# Shaping a minibinder against Listeria Lin0064

The starting design is an 83-residue minibinder with several strands followed by a long helix. It has no well-defined placement on its target, the Listeria protein Lin0064. All structures and binding effects here are computed from modelled interfaces rather than measured.

Target sequence: MLNTVNGELKINDELIVHPEYQFDEFKNTKYYDGQDGIKIIYLEKIQKIDTYHYFVNLFFKEKQLYSVSLINCDQNISESNEIDRKTIHDKILSENGIQNNVSYNWGKIISEYDPRSNISSIDIFYNIR

Starting binder: MKVVGEIELWVEQTVKFNGREFEEDVEFEVSFYDDLSVSVYPLGYEYESDNLTALVKLRLRFNLKSMMRYLEVYYRDVWKELQ

Backbone model:
């Protein structure tokens, strides 16, 4: 789960990311499958984080983790109702005491609906050196 | 604000989902404005089959959003360096 004090996110028992997380650390996980040079790494399996299920993308800028994007997939939501996923994300953040679009000393958390791609996501951004 | 330039960028990515590989080609229109601002607008994406499940299509839309973020980050950096 996301620790807002230090920015640590436990995606699962084997994939725990944090501010300044390096691609070399990712290479030591079972999720590494030769993705060297790929900027957006997409976890093939749905991840359970606490009681919710998500698709997860990791965005590396050079060798440093820039962001983690989560989309909740516990409910089957049609394309025309994608804003309902944003409502679910807002509820999840609220349940965890996380204010949307709040900056921390390590980064930032945003829940948004993007009308251009018609997707809602929780985005966790890490400060880049 | 007036558009002073437009380019088209193609981004190609191979992604894995449920043990399958997909080629995803996404076209973006990048517009430059006279106040030095930039906008990025997706024109579409292509995939191999019209029979993709709703779950696969959801995954592809998710990847599209991530690729738009990538273009916004990297394209803006390049643009600022050229100023």
């Amino acid at each position: 789960m996301l620790n807002t004090v230090n920015g640590e996110l436990k995606i699962n028992d084997e994939l725990i990311v944090h501010p300044e997380y390096q691609f070399d650390e990712f290479k030591n996980t079972k999720y590494y499958d030769g993705q060297d040079g790929i900027k957006i790494i997409y976890l093939e399996k749905i991840q359970k984080i606490d009681t919710y299920h998500y698709f997860v993308n990791l965005f590396f800028k050079e060798k440093q983790l820039y962001s983690v994007s989560l989309i909740n997939c516990d409910q089957n939501i049609s394309e025309s109702n994608e804003i309902d996923r944003k409502t679910i994300h807002d509820k999840i953040l609220s349940e965890n005491g996380i204010q949307n679009n709040v900056s921390y000393n390590w980064g930032k958390i945003i829940s948004e609906y993007d009308p251009r791609s018609n997707i809602s996501s929780i985005d966790i951004f890490y400060n880049i050196r | 604000m007036k558009v002073v330039g437009e380019i088209e960028l193609w981004v190609e990515q191979t992604v894995k989902f449920n043990g399958r590989e997909f080629e995803e080609d996404v076209e973006f229109e990048v517009s430059f404005y006279d106040d030095l601002s930039v906008s990025v607008y997706p024109l579409g994406y292509e995939y191999e089959s019209d029979n993709l499940t709703a779950l696969v299509k959801l995954r592809l839309r998710f990847n599209l959003k991530s690729m738009m973020r990538y273009l916004e980050v990297y394209y803006r950096d390049v643009w600022k360096e050229l100023q």

Each mutant is compared with the working design, the best so far. Residues belong to the binder unless labelled as the target's.

## Arg59→Lys

Arg59 lies in the helix, with no assignable partners. Once it becomes lysine, the predicted interaction is undermined. The mutant also lacks a reliable pose, so contacts cannot say why.

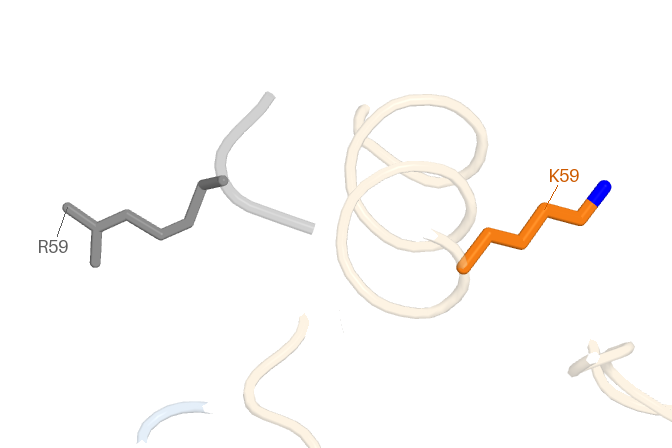
Arg59→Lys, with the old side chain gray and the new one orange; target residues, blue in close-ups, are too distant to appear here. Dashes in these pictures mark polar contacts in a single prediction; only those that persist from model to model count as bonds in the text.

## Arg69→Tyr

Arg69, further along the helix, likewise has no known partners. Relative to the working design, an aromatic ring here weakens the predicted association. Placement remains uncertain, leaving the cause open.

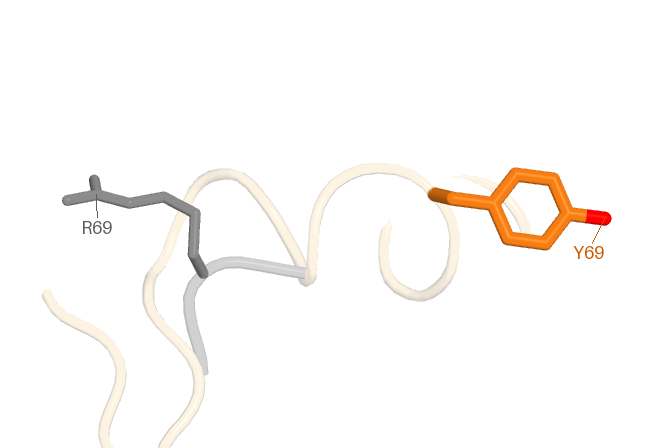
Arg69→Tyr, with no target residue near enough to draw.

## Arg59→Tyr

This swap trades the same helical Arg59 for an uncharged ring. Under it, the computed affinity moves downward, again without a settled pose. Since lysine also falls short, charge alone seems not to explain the preference for arginine.

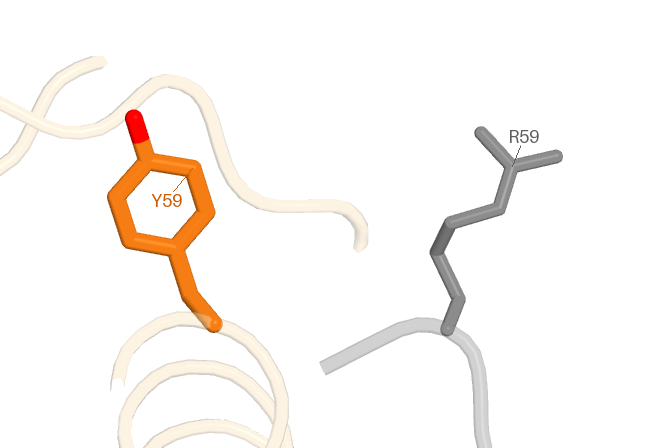
Arg59→Tyr, with no target residue in range.

## Tyr74→Glu

Tyr74 sits late in the helix, its contacts undefined. Swapping in glutamate greatly boosts predicted binding, and this mutant becomes the working design.

The binder now has a defined pose, with its helix against the target's strands. Glu74 itself makes no persistent contact, so the benefit may be indirect, perhaps because replacing an aromatic with a charge discourages competing placements.

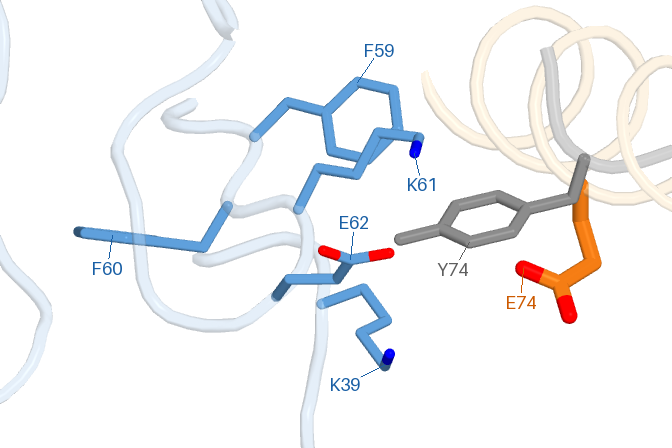
Tyr74→Glu near target Lys39, Phe59 and Lys61.

## Tyr41→Gln/Leu55→Met

Tyr41, in the third strand, rests against target Arg116, while helical Leu55 meets target Phe55. The modelled mutant seems to bind about as strongly as the working design and is not kept. Methionine maintains the hydrophobic contact, whereas glutamine only grazes the arginine, suggesting some tolerance at these sites.

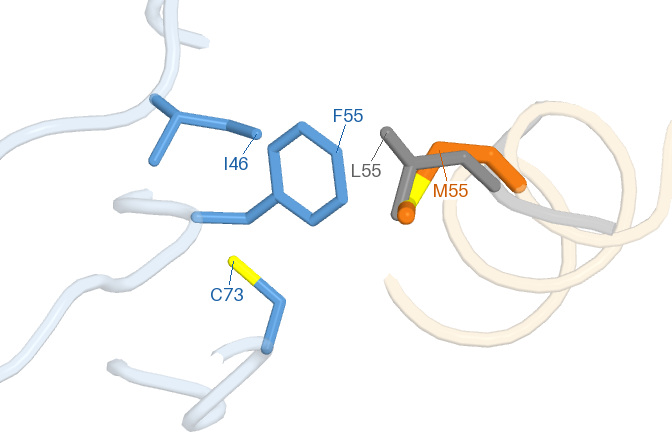
Leu55→Met beside target Ile46, Phe55 and Cys73.

## Val40→Ala

Val40, in the third strand, hydrogen-bonds through its backbone to target Arg116. Alanine, compared with the working design, is predicted to reduce affinity.

That bond survives, but Pro42 leaves target Arg116, Phe17 leaves target Phe55, and Gly19 loses its bond to target Glu44. Branched valine favors strands and may help position these neighbors.

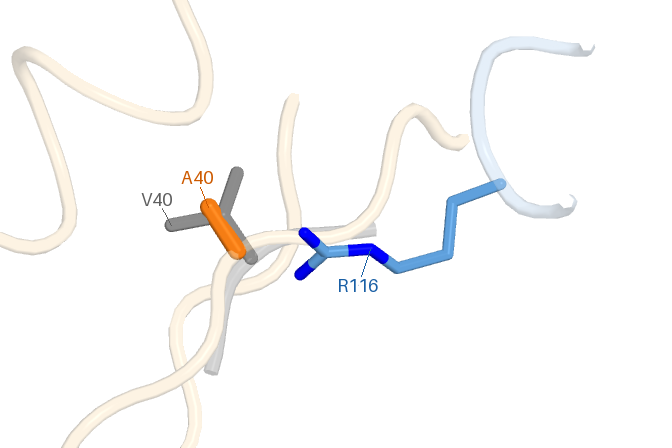
Val40→Ala beside target Arg116.

## Lys57→Leu

Helical Lys57 has no lasting target contact. Once leucine replaces it, the predicted interaction is essentially preserved. Leucine finds no partner either, which probably explains the indifference, and lysine stays.

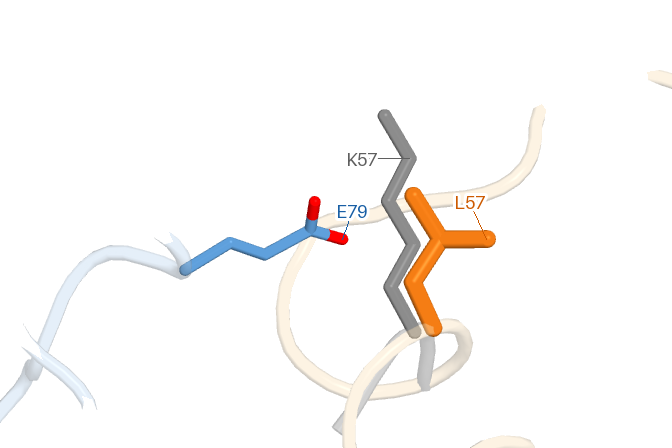
Lys57→Leu near target Glu79.

## Lys16→Tyr/Leu58→Gly

Lys16, in the first strand, lies against target Glu44, and helical Leu58 touches target Phe55, Ile71 and Arg85. Together, the swaps sharply weaken the predicted association, and the pose becomes unreliable. Glycine may loosen the helix, or tyrosine may suit the acidic neighbor poorly; the pair cannot separate these effects.

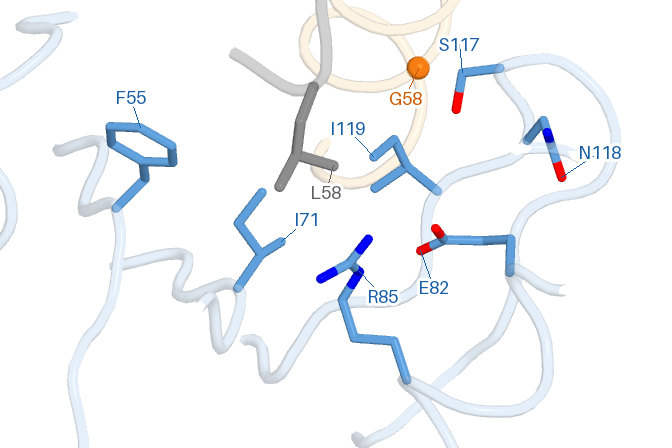
Leu58→Gly, overlaid on the earlier pose near target Phe55, Ile71 and Arg85.

## Gly19→Thr

Gly19, in a loop, makes a backbone hydrogen bond to target Glu44. Under threonine, the computed affinity moves far downward.

Thr19 merely brushes target Tyr42. Lys16 and Asn18 lose target Glu44 and Phe17 loses target Phe55, although Arg59 gains a bond to the target Glu44 backbone. The loop probably needs a shape that glycine adopts easily and a branched residue resists.

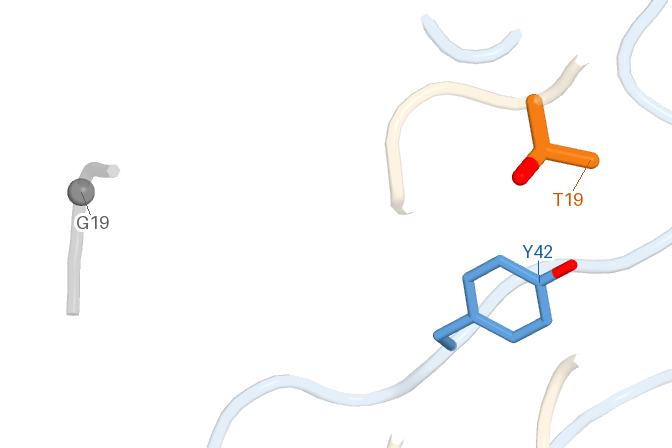
Gly19→Thr near target Tyr42.

## Arg61→Asp/Arg69→Pro

In the helix, Arg61 forms salt bridges with target Glu79 and Glu82, though it is also near the like-charged target Arg85. Arg69 pairs with target Glu112 and Asp123 and lies on target Phe59 and Phe125. The double swap severely impairs predicted binding.

No dependable pose remains. Aspartate would face an acidic patch and proline would disrupt helical hydrogen bonding, so either could be responsible.

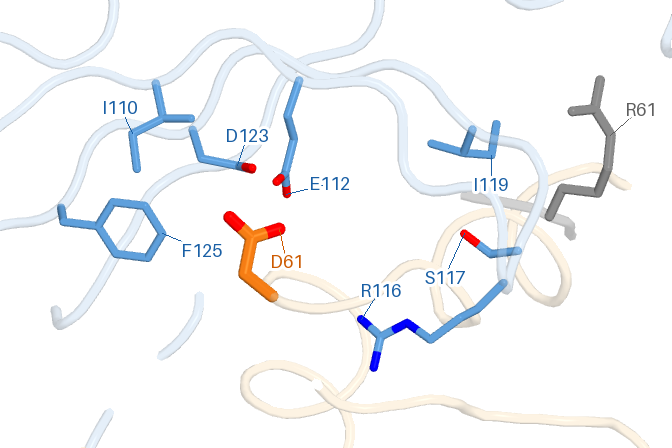
Arg61→Asp, overlaid on the earlier pose, with target residues including Arg116, Ser117 and Ile119.

## Arg69→Leu

Here Arg69 changes alone, from its position between the target's acids and aromatic rings. The modelled mutant appears to bind about as strongly as the working design, which is retained.

Leucine still covers target Phe59 and Phe125, but the salt bridges vanish and Arg61 packs less against target Glu79. Nonpolar contact from a helix-friendly side chain apparently suffices at position 69.

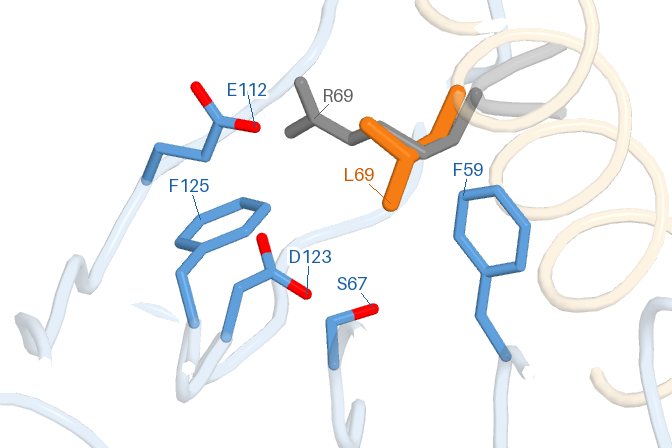
Arg69→Leu among target Phe59, Glu112, Asp123 and Phe125.

## Lys65→Arg/Glu72→Ser

Helical Lys65 bridges target Glu112 and Asp123 and hydrogen-bonds to target Ser121. Glu72, also helical, pairs with target Arg116. These swaps are predicted to reduce affinity substantially.

Arg65 keeps target Glu112 but loses target Asp123 and Ser121, while Ser72 has no steady partner. Tyr70 and Val73 also leave target Phe59. Arginine's broad tip may fit the lysine site poorly, but the missing charge at 72 could matter as much.

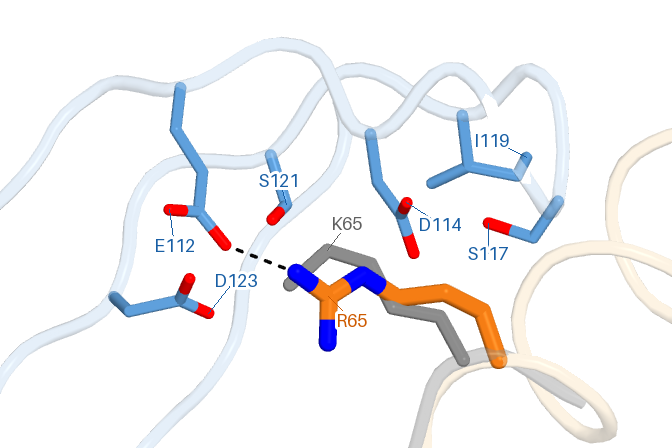
Lys65→Arg among target Glu112, Ser121 and Asp123.

## Phe17→His

Phe17, in the first strand, packs against target Phe55. Once it becomes histidine, the predicted interaction is badly undermined.

His17 makes no lasting contact, and Lys16, Asn18 and Gly19 all release target Glu44. New contacts, including a salt bridge from Lys57 to target Glu79, fail to compensate. The smaller, more polar ring probably cannot anchor this segment.

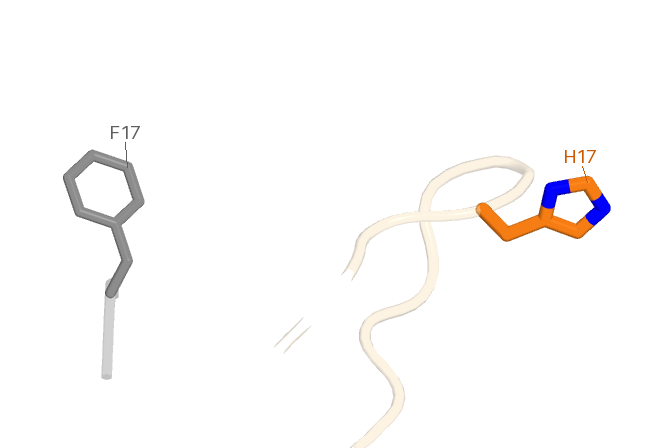
Phe17→His, with no target residue close enough to show.

## Met68→Pro

Met68 reaches from the helix to target Arg116 and Ser117. Relative to the working design, proline greatly weakens the predicted association. The binder no longer settles into a clear pose, plausibly because proline lacks a backbone amide hydrogen and distorts the binding helix.

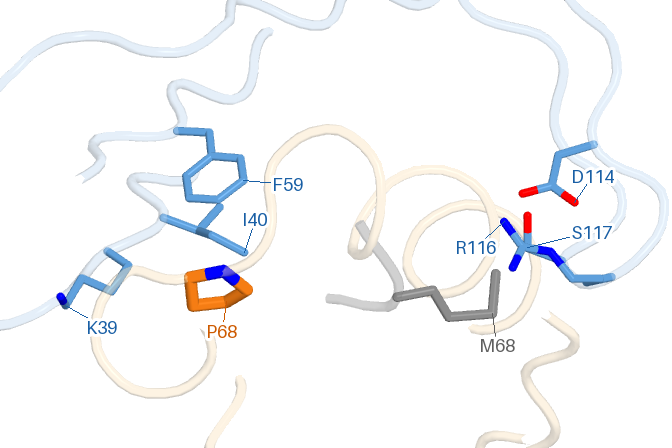
Met68→Pro, overlaid on the earlier pose near target Asp114, Arg116 and Ser117.

## Leu58→Ala/Asn63→His

Leu58 contacts target Phe55, Ile71 and Arg85. Asn63, also in the helix, touches target Tyr42 and hydrogen-bonds to target Asn57. Under these swaps, the computed affinity moves upward, and the mutant becomes the working design.

Ala58 only skims the target, and His63 keeps target Tyr42 without the hydrogen bond. Arg61 gains packing against target Asn118, while Arg59 loses target Tyr42 and Asn57, and Phe62 loses target Ile119. Less bulk at 58 may let the helix seat better, or histidine may suit the tyrosine ring, but neither swap can take sole credit.

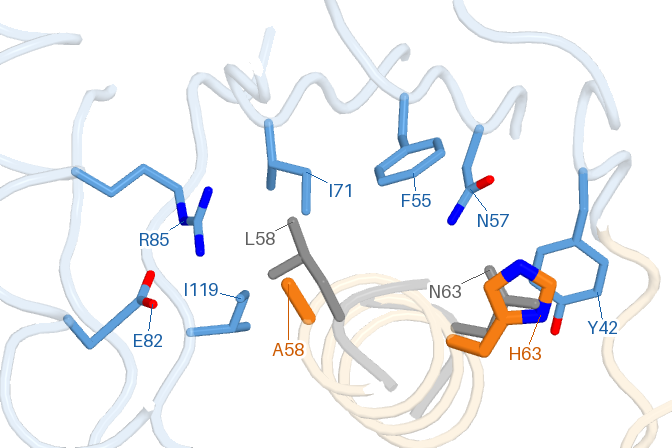
Leu58→Ala/Asn63→His near target Tyr42, Phe55, Asn57 and Ile71.

## Val40→Tyr/Met67→Phe

Val40 makes its backbone bond to target Arg116, and helical Met67 lightly touches target Ile40 and Tyr42. Swapped into the working design, the aromatic pair strongly impairs predicted binding.

Tyr40 bonds to target Glu79 instead, and Phe67 remains marginal. Lys16, Phe17 and Gly19 lose their target contacts. Added bulk at either site may displace the strands.

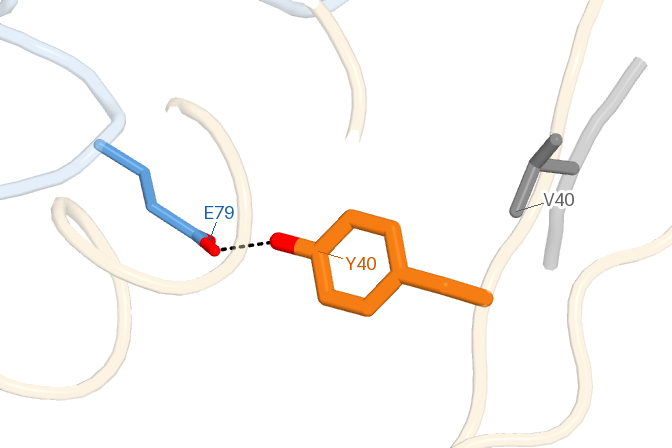
Val40→Tyr beside target Glu79.

## Ala58→Ile

Ala58 makes only glancing contact with target Ile71, Arg85 and Ile119. In the model, the isoleucine mutant seems to bind less strongly than the working design.

Ile58 reaches target Phe55, but Arg61 loses its salt bridge to target Glu79. A branched side chain may shift the helix, costing more than its packing returns. This supports alanine at 58 without settling the contribution of His63.

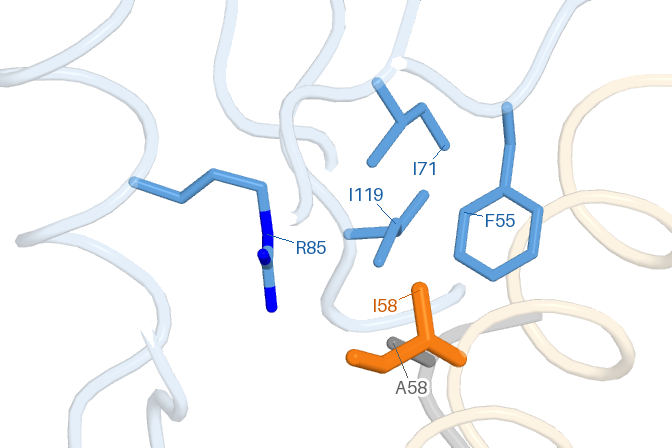
Ala58→Ile among target Phe55, Ile71, Arg85 and Ile119.

## Tyr70→Phe

Helical Tyr70 lies against target Lys39 and Ile40. Phenylalanine, which removes only the hydroxyl, is predicted to reduce affinity greatly. The ring keeps its partners, while Pro42 loses target Arg116. These contacts do not explain so large an effect.

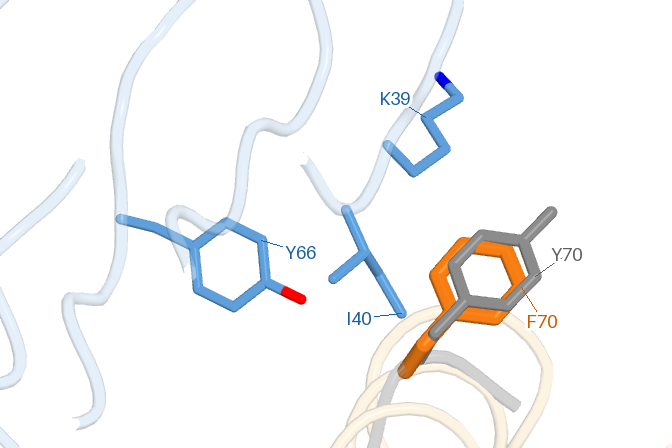
Tyr70→Phe beside target Lys39, Ile40 and Tyr66.

## The resulting design

The best design carries Leu58→Ala/Asn63→His/Tyr74→Glu. It has a confidently modelled interface and is predicted to bind far better than the starting design.

Final binder: MKVVGEIELWVEQTVKFNGREFEEDVEFEVSFYDDLSVSVYPLGYEYESDNLTALVKARLRFHLKSMMRYLEVEYRDVWKELQ

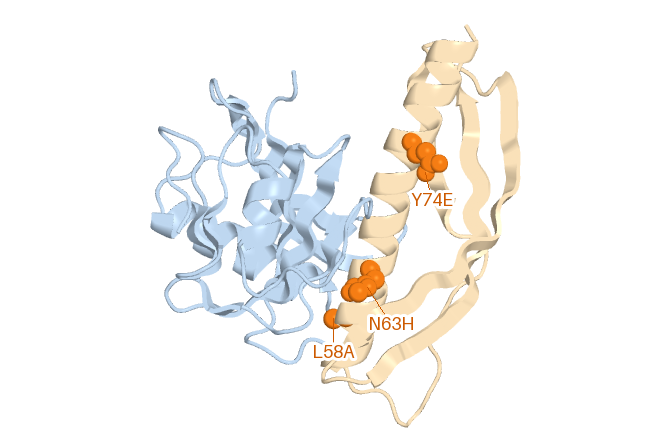
The final complex, with the target pale blue, the binder pale orange and the changed side chains as orange spheres.

## What Lin0064 asks of a binder

The predictions favor an unbroken helix laid across the target's strands. Aromatic Phe62 covers the area around target Phe55 and Ile71, although it is never varied here. Basic Arg61 and Lys65 meet the acidic patches at target Glu79/Glu82 and Glu112/Asp123, while acidic Glu72 and Asp77 meet target Arg116 and Lys61. Position 69 accepts arginine or leucine over target Phe59 and Phe125.

Beside the helix, the models favor hydrophobic Phe17 against target Phe55, glycine at 19 near target Glu44, and valine at 40 by target Arg116. They also prefer arginine at 59, tyrosine at 70, glutamate over tyrosine at 74, and alanine at 58 together with histidine at 63.

The predictions argue against proline in the helix, branched residues at 19 or 58, and a polar ring at 17. They also caution against disturbing the charge pairs at 61, 65 and 72, though these are tested only in double swaps.